# Substitutions at the interface of a minibinder with a bacterial aspartic protease

The starting design was an 80-residue helical minibinder that laid its second and third helices across strands and loops of the target, a bacterial clan AA aspartic protease. All structures and rankings were computed predictions, not measurements.

Target sequence: MIQGVVSPDGVPTIQVQVANQEWAATIDTGFNGDLELPEALRTSLNIRDTFGLVKFALAGGQTIEEYVYIVDFPFDGRLVEAAVTFVSDNQILIGTRLLQDYWLQINFVTRTVALERVAAVS

Starting design: MTTEERFNSLLQYAYDLAQELLDDGIITQEQYDFLVDIADDSEGDYEKFKDSGEARKVDVAFRLLENFIRQLEGLKAAAQ

The predicted pose of the binder on its target:
Amino acid sequence: MIQGVVSPDGVPTIQVQVANQEWAATIDTGFNGDLELPEALRTSLNIRDTFGLVKFALAGGQTIEEYVYIVDFPFDGRLVEAAVTFVSDNQILIGTRLLQDYWLQINFVTRTVALERVAAVS
Amino acid sequence: MTTEERFNSLLQYAYDLAQELLDDGIITQEQYDFLVDIADDSEGDYEKFKDSGEARKVDVAFRLLENFIRQLEGLKAAAQ
């Protein structure tokens, strides 16, 4: 189980390990990928796997191209394989693809976040 | 069904969905051409990594195609 907080800006966050340091990461339920990391962290991660250049469709009918990397990412006491894009801002963004096995609870009144892994039903 | 057959089934679904969006007037021809180009690149990536035996990258190609499909389904849902 992971516990986090709603930031003063009203954004649900948890703490994650990147390059042996703790960072605040934003949970973004509108992002259907795995993980976005700040470009500034890329060299610190010693990434060995590059997927390559991928085109993404944006809202409004535009496209962008981004390099996608494969990172073994510590999450909830386990290493998970994450497809990562690196971005120019300084936020770590967690997408819904990483949370598929989790019950996400966000309480904006108490400003608490909880992620609980849910066992498969079958 | 083989892994290749599974990937090709998802890919065909993506092409069919993009065509449906065009036929229903939800996207323009220019937008459709971009989406088809993305699907084409997905197939190329899959084949490249399958041929090179890079299993982790094959798995990522599947996940990216699935994400692309969910995005297309989102466009359809938003238009309803």
């Amino acid at each position: 189980m992971i516990q986090g907080v709603v930031s003063p800006d009203g954004v649900p966050t948890i703490q994650v390990q990147v390059a042996n340091q703790e960072w605040a990461a934003t949970i973004d339920t509108g992002f259907n990928g795995d993980l976005e990391l700040p470009e500034a962290l890329r060299t610190s991660l010693n990434i060995r796997d590059t997927f390559g250049l991928v085109k993404f469709a944006l809202a409004g009918g535009q496209t962008i191209e981004e390099y996608v990397y494969i990172v073994d990412f510590p999450f909830d006491g386990r290493l998970v394989e994450a497809a990562v894009t690196f971005v120019s801002d300084n936020q770590i963004l967690i997408g819904t693809r990483l949370l598929q096995d989790y019950w996400l609870q966000i309480n904006f009144v108490t400003r608490t976040v909880a992620l609980e892994r849910v066992a498969a039903v079958s | 069904m083989t892994t290749e057959e599974r990937f090709n089934s998802l890919l065909q679904y993506a092409y069919d969905l993009a065509q449906e969006l065009l036929d229903d007037g939800i996207i323009t021809q220019e937008q459709y051409d971009f989406l088809v180009d993305i699907a084409d690149d997905s197939e190329g990536d899959y084949e490249k990594f399958k041929d090179s035996g890079e299993a982790r990258k094959v798995d990522v190609a599947f996940r990216l195609l699935e994400n692309f499909i969910r995005q297309l389904e989102g466009l359809k849902a938003a238009a309803q």

The binder's D45, F49, K57, V60, A61 and L64 gathered around target F51, while its I38 and Q71 rested on target A57. Salt bridges tied helix 2 to target K55, and helix 3 to target D34, D72, E81 and R97. Each candidate was built on the running best and replaced it only by ranking better.

## 1. V60Y

V60Y ranked worse than the starting design. This helix 3 valine had nestled against target F51 and I70, and the candidate could not be placed reliably. Tyrosine may have been too bulky for that hydrophobic space.

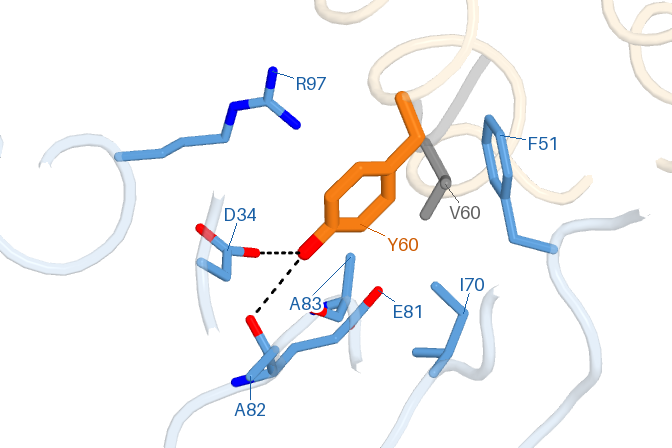
V60Y, with the old side chain gray, the new one orange and target residues, including F51 and I70, blue. Only one of the repeated predictions is pictured each time, with dashes for its possible hydrogen bonds; the description keeps to bonds found in a majority of the models.

## 2. R56P and L64Y

Together, R56P and L64Y ranked far worse. In helix 3, R56 had formed salt bridges with target D72 and E81, and L64 had touched target F51, V54 and F56. No dependable complex emerged. Lost charge, backbone strain from proline or crowding by tyrosine could each have contributed.

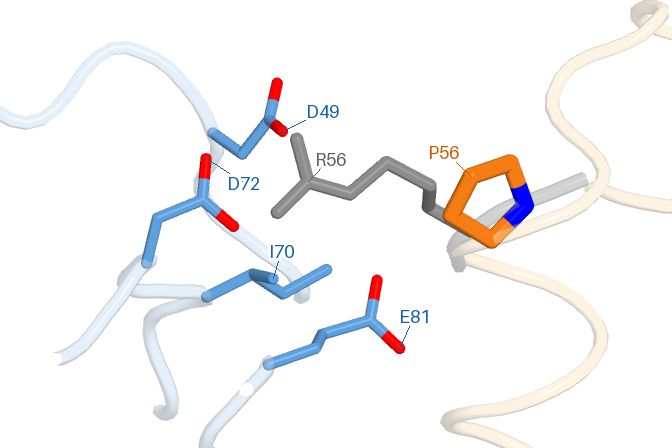
R56P, overlaid on the earlier pose, near target D72 and E81.

## 3. Q71I

The Q71I candidate ranked far worse. This helix 3 glutamine had hydrogen-bonded to the backbone of target A57. An isoleucine side chain cannot do so, which may explain why the binder's placement became uncertain.

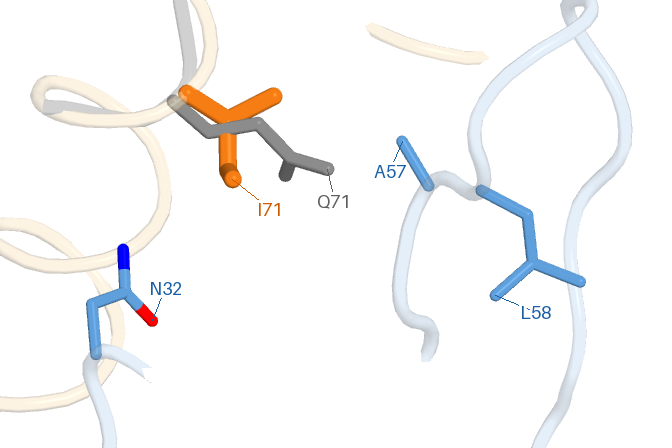
Q71I, overlaid on the earlier pose, beside target A57 and L58.

## 4. F49V and E66D

Combining F49V with E66D gave a far worse ranking. Binder F49 had leaned on target F51 from helix 2, and binder E66 had paired with target R97 from helix 3. The new arrangement was unresolved, and either shortened side chain might have failed to reach its partner.

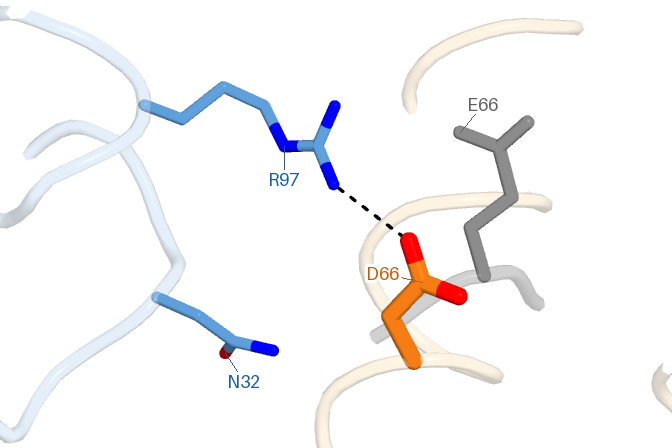
E66D with target N32 and R97.

## 5. D37K

D37K ranked far worse. This helix 2 aspartate had only grazed target K55, and the candidate had no well-defined position. Repulsion between the lysines is plausible, although so marginal a contact hardly explains the size of the drop.

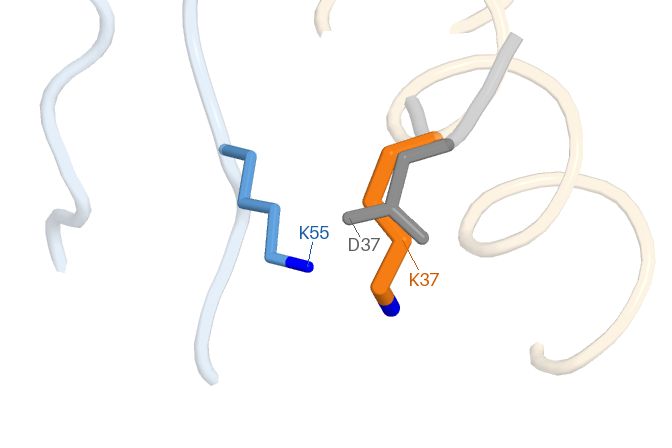
D37K, overlaid on the earlier pose, beside target K55.

## 6. E66N

With E66N, the design ranked worse. Neutral asparagine cannot reproduce the glutamate's salt bridge to target R97, and the predicted complex was unreliable. Glutamate's charge, reach or both probably mattered.

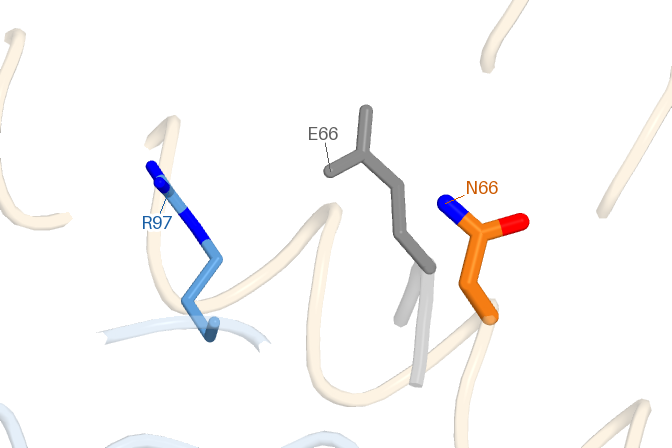
E66N with target R97.

## 7. N67Q

N67Q ranked about the same and was not kept. The helix 3 asparagine had skirted target N32, G33 and R97. The longer glutamine settled against target N32, without evident benefit.

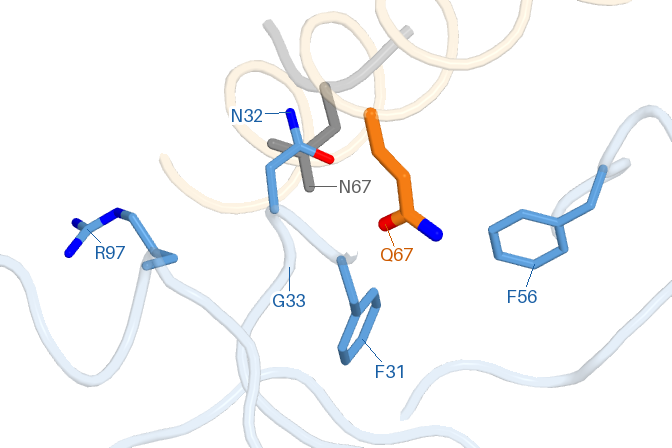
N67Q near target N32, G33 and R97.

## 8. F34A

F34A ranked better and became the running best. The helix 2 phenylalanine had pressed on target T63, which alanine scarcely reached. Elsewhere, binder F68 now met target A57, and binder L75 met target G61. Removing the ring may have let helix 3 sit closer.

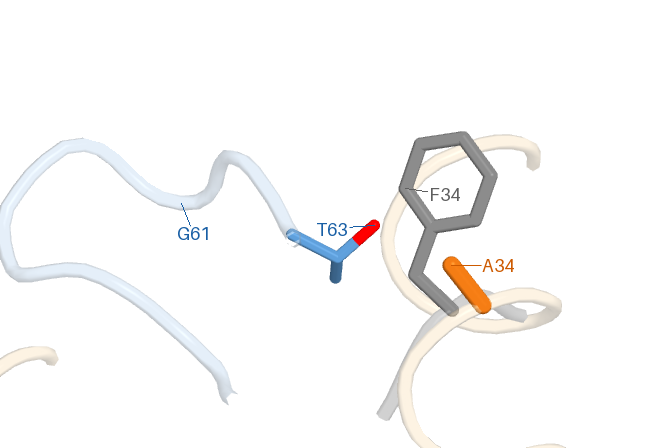
F34A with target G61 and T63.

## 9. R63Y

R63Y ranked far better and was carried forward with F34A. The helix 3 arginine had formed salt bridges to target D34 and E81 and a hydrogen bond to the latter's backbone, but it also lay against the positive target R97. Tyrosine kept that packing without the like charge and extended onto target N32 and G33, while binder Q31 gained a hydrogen bond to the backbone of target G60. A neutral ring apparently suited this surface enough to outweigh the lost salt bridges.

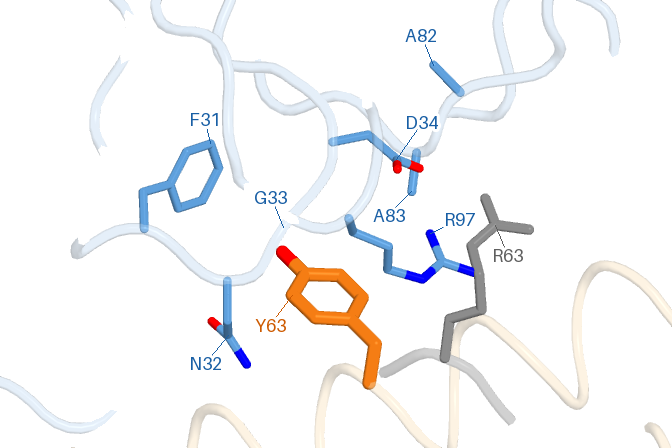
R63Y among target N32, G33, D34 and R97.

## 10. K57H

The ranking was far worse with K57H. This helix 3 lysine had lain along target F51 and I70, paired with target D49 and hydrogen-bonded to the backbone of target T50. Shorter and mostly neutral, histidine probably could not combine those roles, and no trustworthy placement was found.

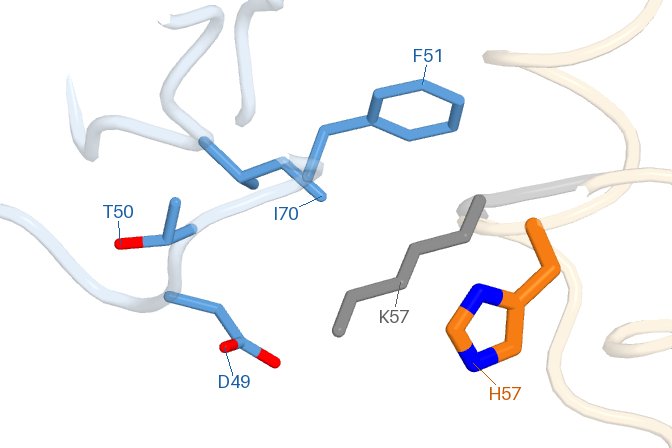
K57H, overlaid on the earlier pose, with target D49, T50, F51 and I70.

## 11. R56K and L64I

R56K with L64I ranked better, and both joined the running best. Binder R56 had by now been lying against target I70 and E81, close to the like charge of target R97. Lysine kept the packing, added target A82 and formed a salt bridge with target D34. Isoleucine retained the leucine's contacts with target F51 and V54 but left target F56, which binder I38 now touched.

Binder D37 also replaced D41 as the partner of target K55, and binder Q31 lost its hold on target G60 and G61. Better charge pairing may have helped, but neither substitution was tested alone.

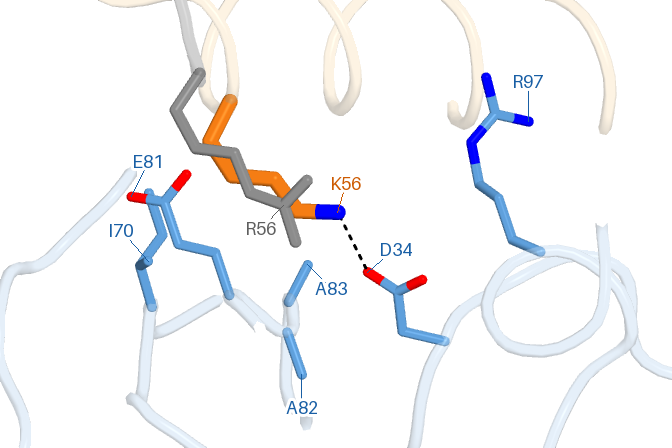
R56K among target D34, I70, E81, A82 and R97.

## 12. Y63W

Y63W left the ranking essentially unchanged, so tyrosine stayed. Tryptophan preserved the old contacts, reached target F31, V68 and A83, and hydrogen-bonded to target N32, while binder R70 lost its bond to that residue. The site seemed to accept either ring, with no reward for the larger.

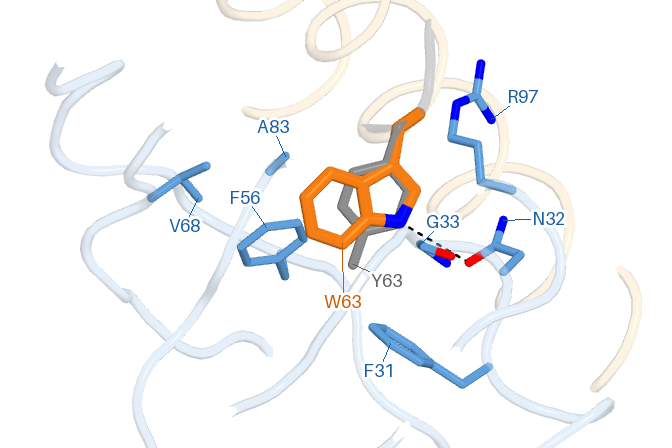
Y63W among target F31, N32, F56, V68, A83 and R97.

## 13. F49S

F49S ranked worse. Serine hardly reached target F51, where phenylalanine had packed, and binder I38 and Y63 both lost touch with target F56. New contacts elsewhere apparently could not offset trading a large hydrophobic side chain for a small polar one.

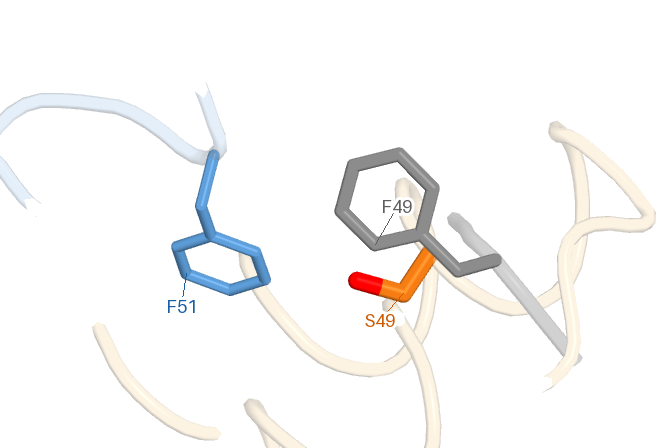
F49S beside target F51.

## 14. F49M

The F49M candidate ranked worse. Methionine still lay against target F51, although binder I38 again parted from target F56. Together with the serine result, this suggested that the flat aromatic ring mattered beyond hydrophobic contact alone.

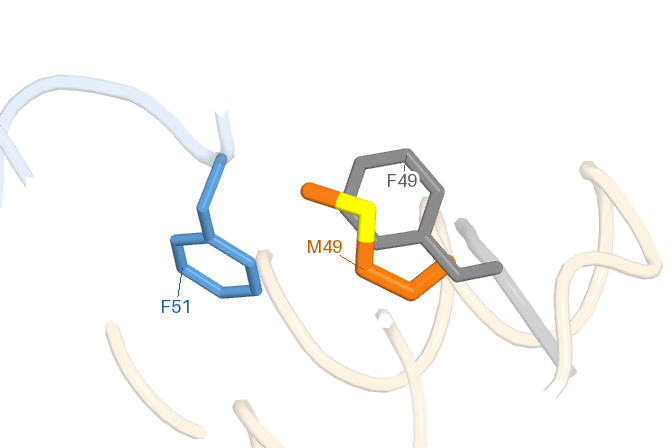
F49M beside target F51.

## 15. Q71F

Q71F produced a worse ranking. Phenylalanine kept the glutamine's packing against target A57 and L58 but lacked its hydrogen bond, which by now went to the backbone of target A59. Binder L75 also left target G60 and G61. As with Q71I, a nonpolar side chain seemed a poor partner for exposed backbone.

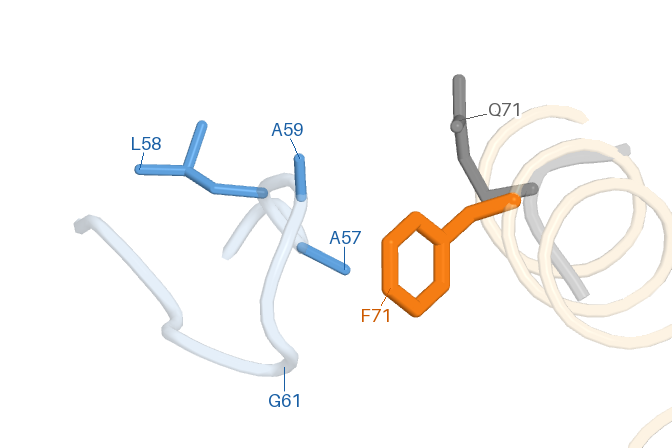
Q71F near target A57, L58 and A59.

## 16. L75N

L75N ranked worse. Near the end of helix 3, leucine had covered target G60 and G61. Asparagine instead touched target A59 and hydrogen-bonded to the backbone of target L58 and G60, while helix 2 lost its salt bridge to target K55 and its packing against target F56. The new bonds may not have repaid these losses and the cost of removing water from an amide.

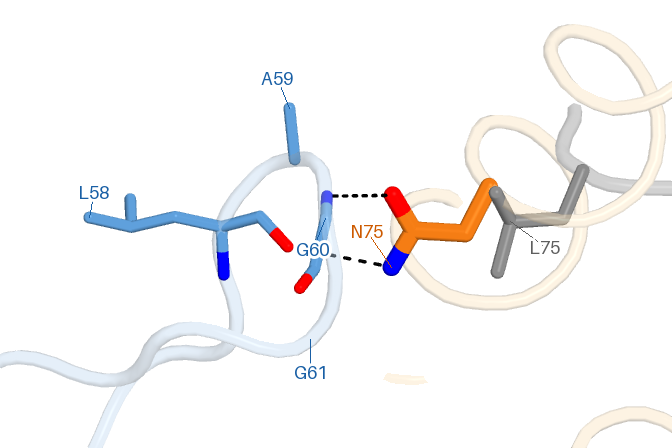
L75N with target L58, A59, G60 and G61.

## 17. K56E

The charge reversal K56E ranked worse. The lysine's salt bridge to target D34 and its surrounding packing disappeared. Glutamate paired with target R48 but sat near target D49 and E81, so repulsion in this largely acidic patch was a likely cause.

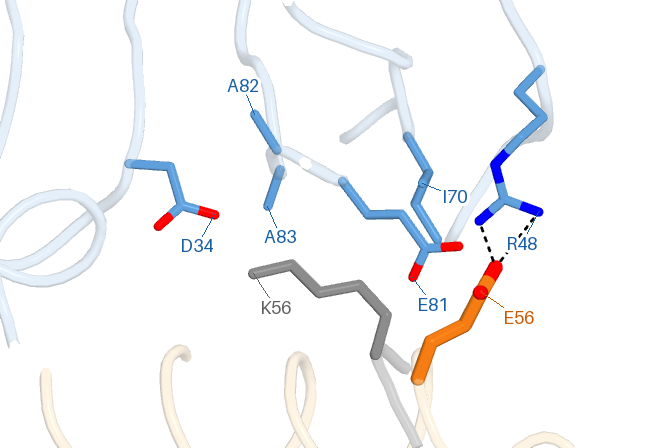
K56E among target D34, R48, I70 and E81.

## 18. R70S

R70S ranked about level with the running best and was not retained. The helix 3 arginine had hydrogen-bonded to target N32 and the backbone of target G30, whereas serine made no lasting contact. Those bonds appeared to contribute little.

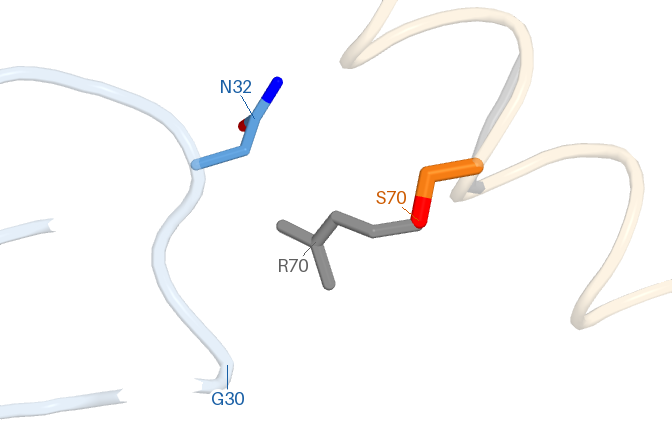
R70S near target G30 and N32.

## The best design and what the target favored

The best design was candidate 11, which carried F34A, R56K, R63Y and L64I. It ranked far better than the start and had a confidently predicted interface.

Final sequence: MTTEERFNSLLQYAYDLAQELLDDGIITQEQYDALVDIADDSEGDYEKFKDSGEAKKVDVAFYILENFIRQLEGLKAAAQ

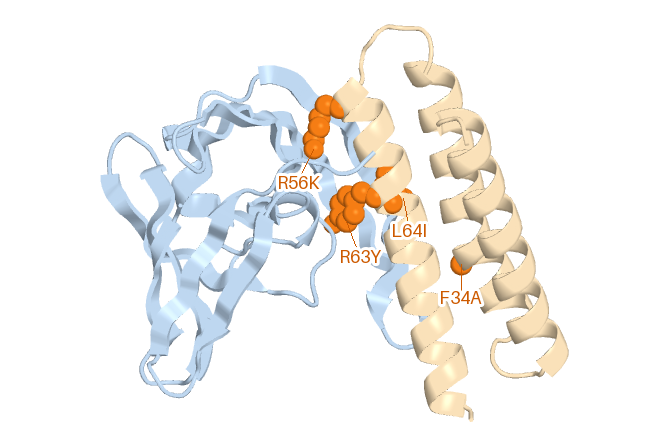
The final complex, with the target pale blue, the binder pale orange and side chains that differ from the start as orange spheres.

The predictions favored a closely fitted hydrophobic cluster around target F51, built from binder F49, a compact V60 and an aliphatic residue at position 64. Binder position 63 did best with a neutral aromatic ring against target N32, G33 and R97, and position 34 with a small side chain. Along target residues 57 to 61, the preferred partners were binder Q71 for backbone hydrogen bonding and L75 for packing.

The predictions also favored complementary charges: binder K56 and K57 facing target D34 and D49, binder E66 facing target R97, and binder D37 facing target K55. They argued against removing or reversing these charges, and against a bulky ring at binder position 60, loss of the ring at 49, a nonpolar residue at 71 or a polar one at 75.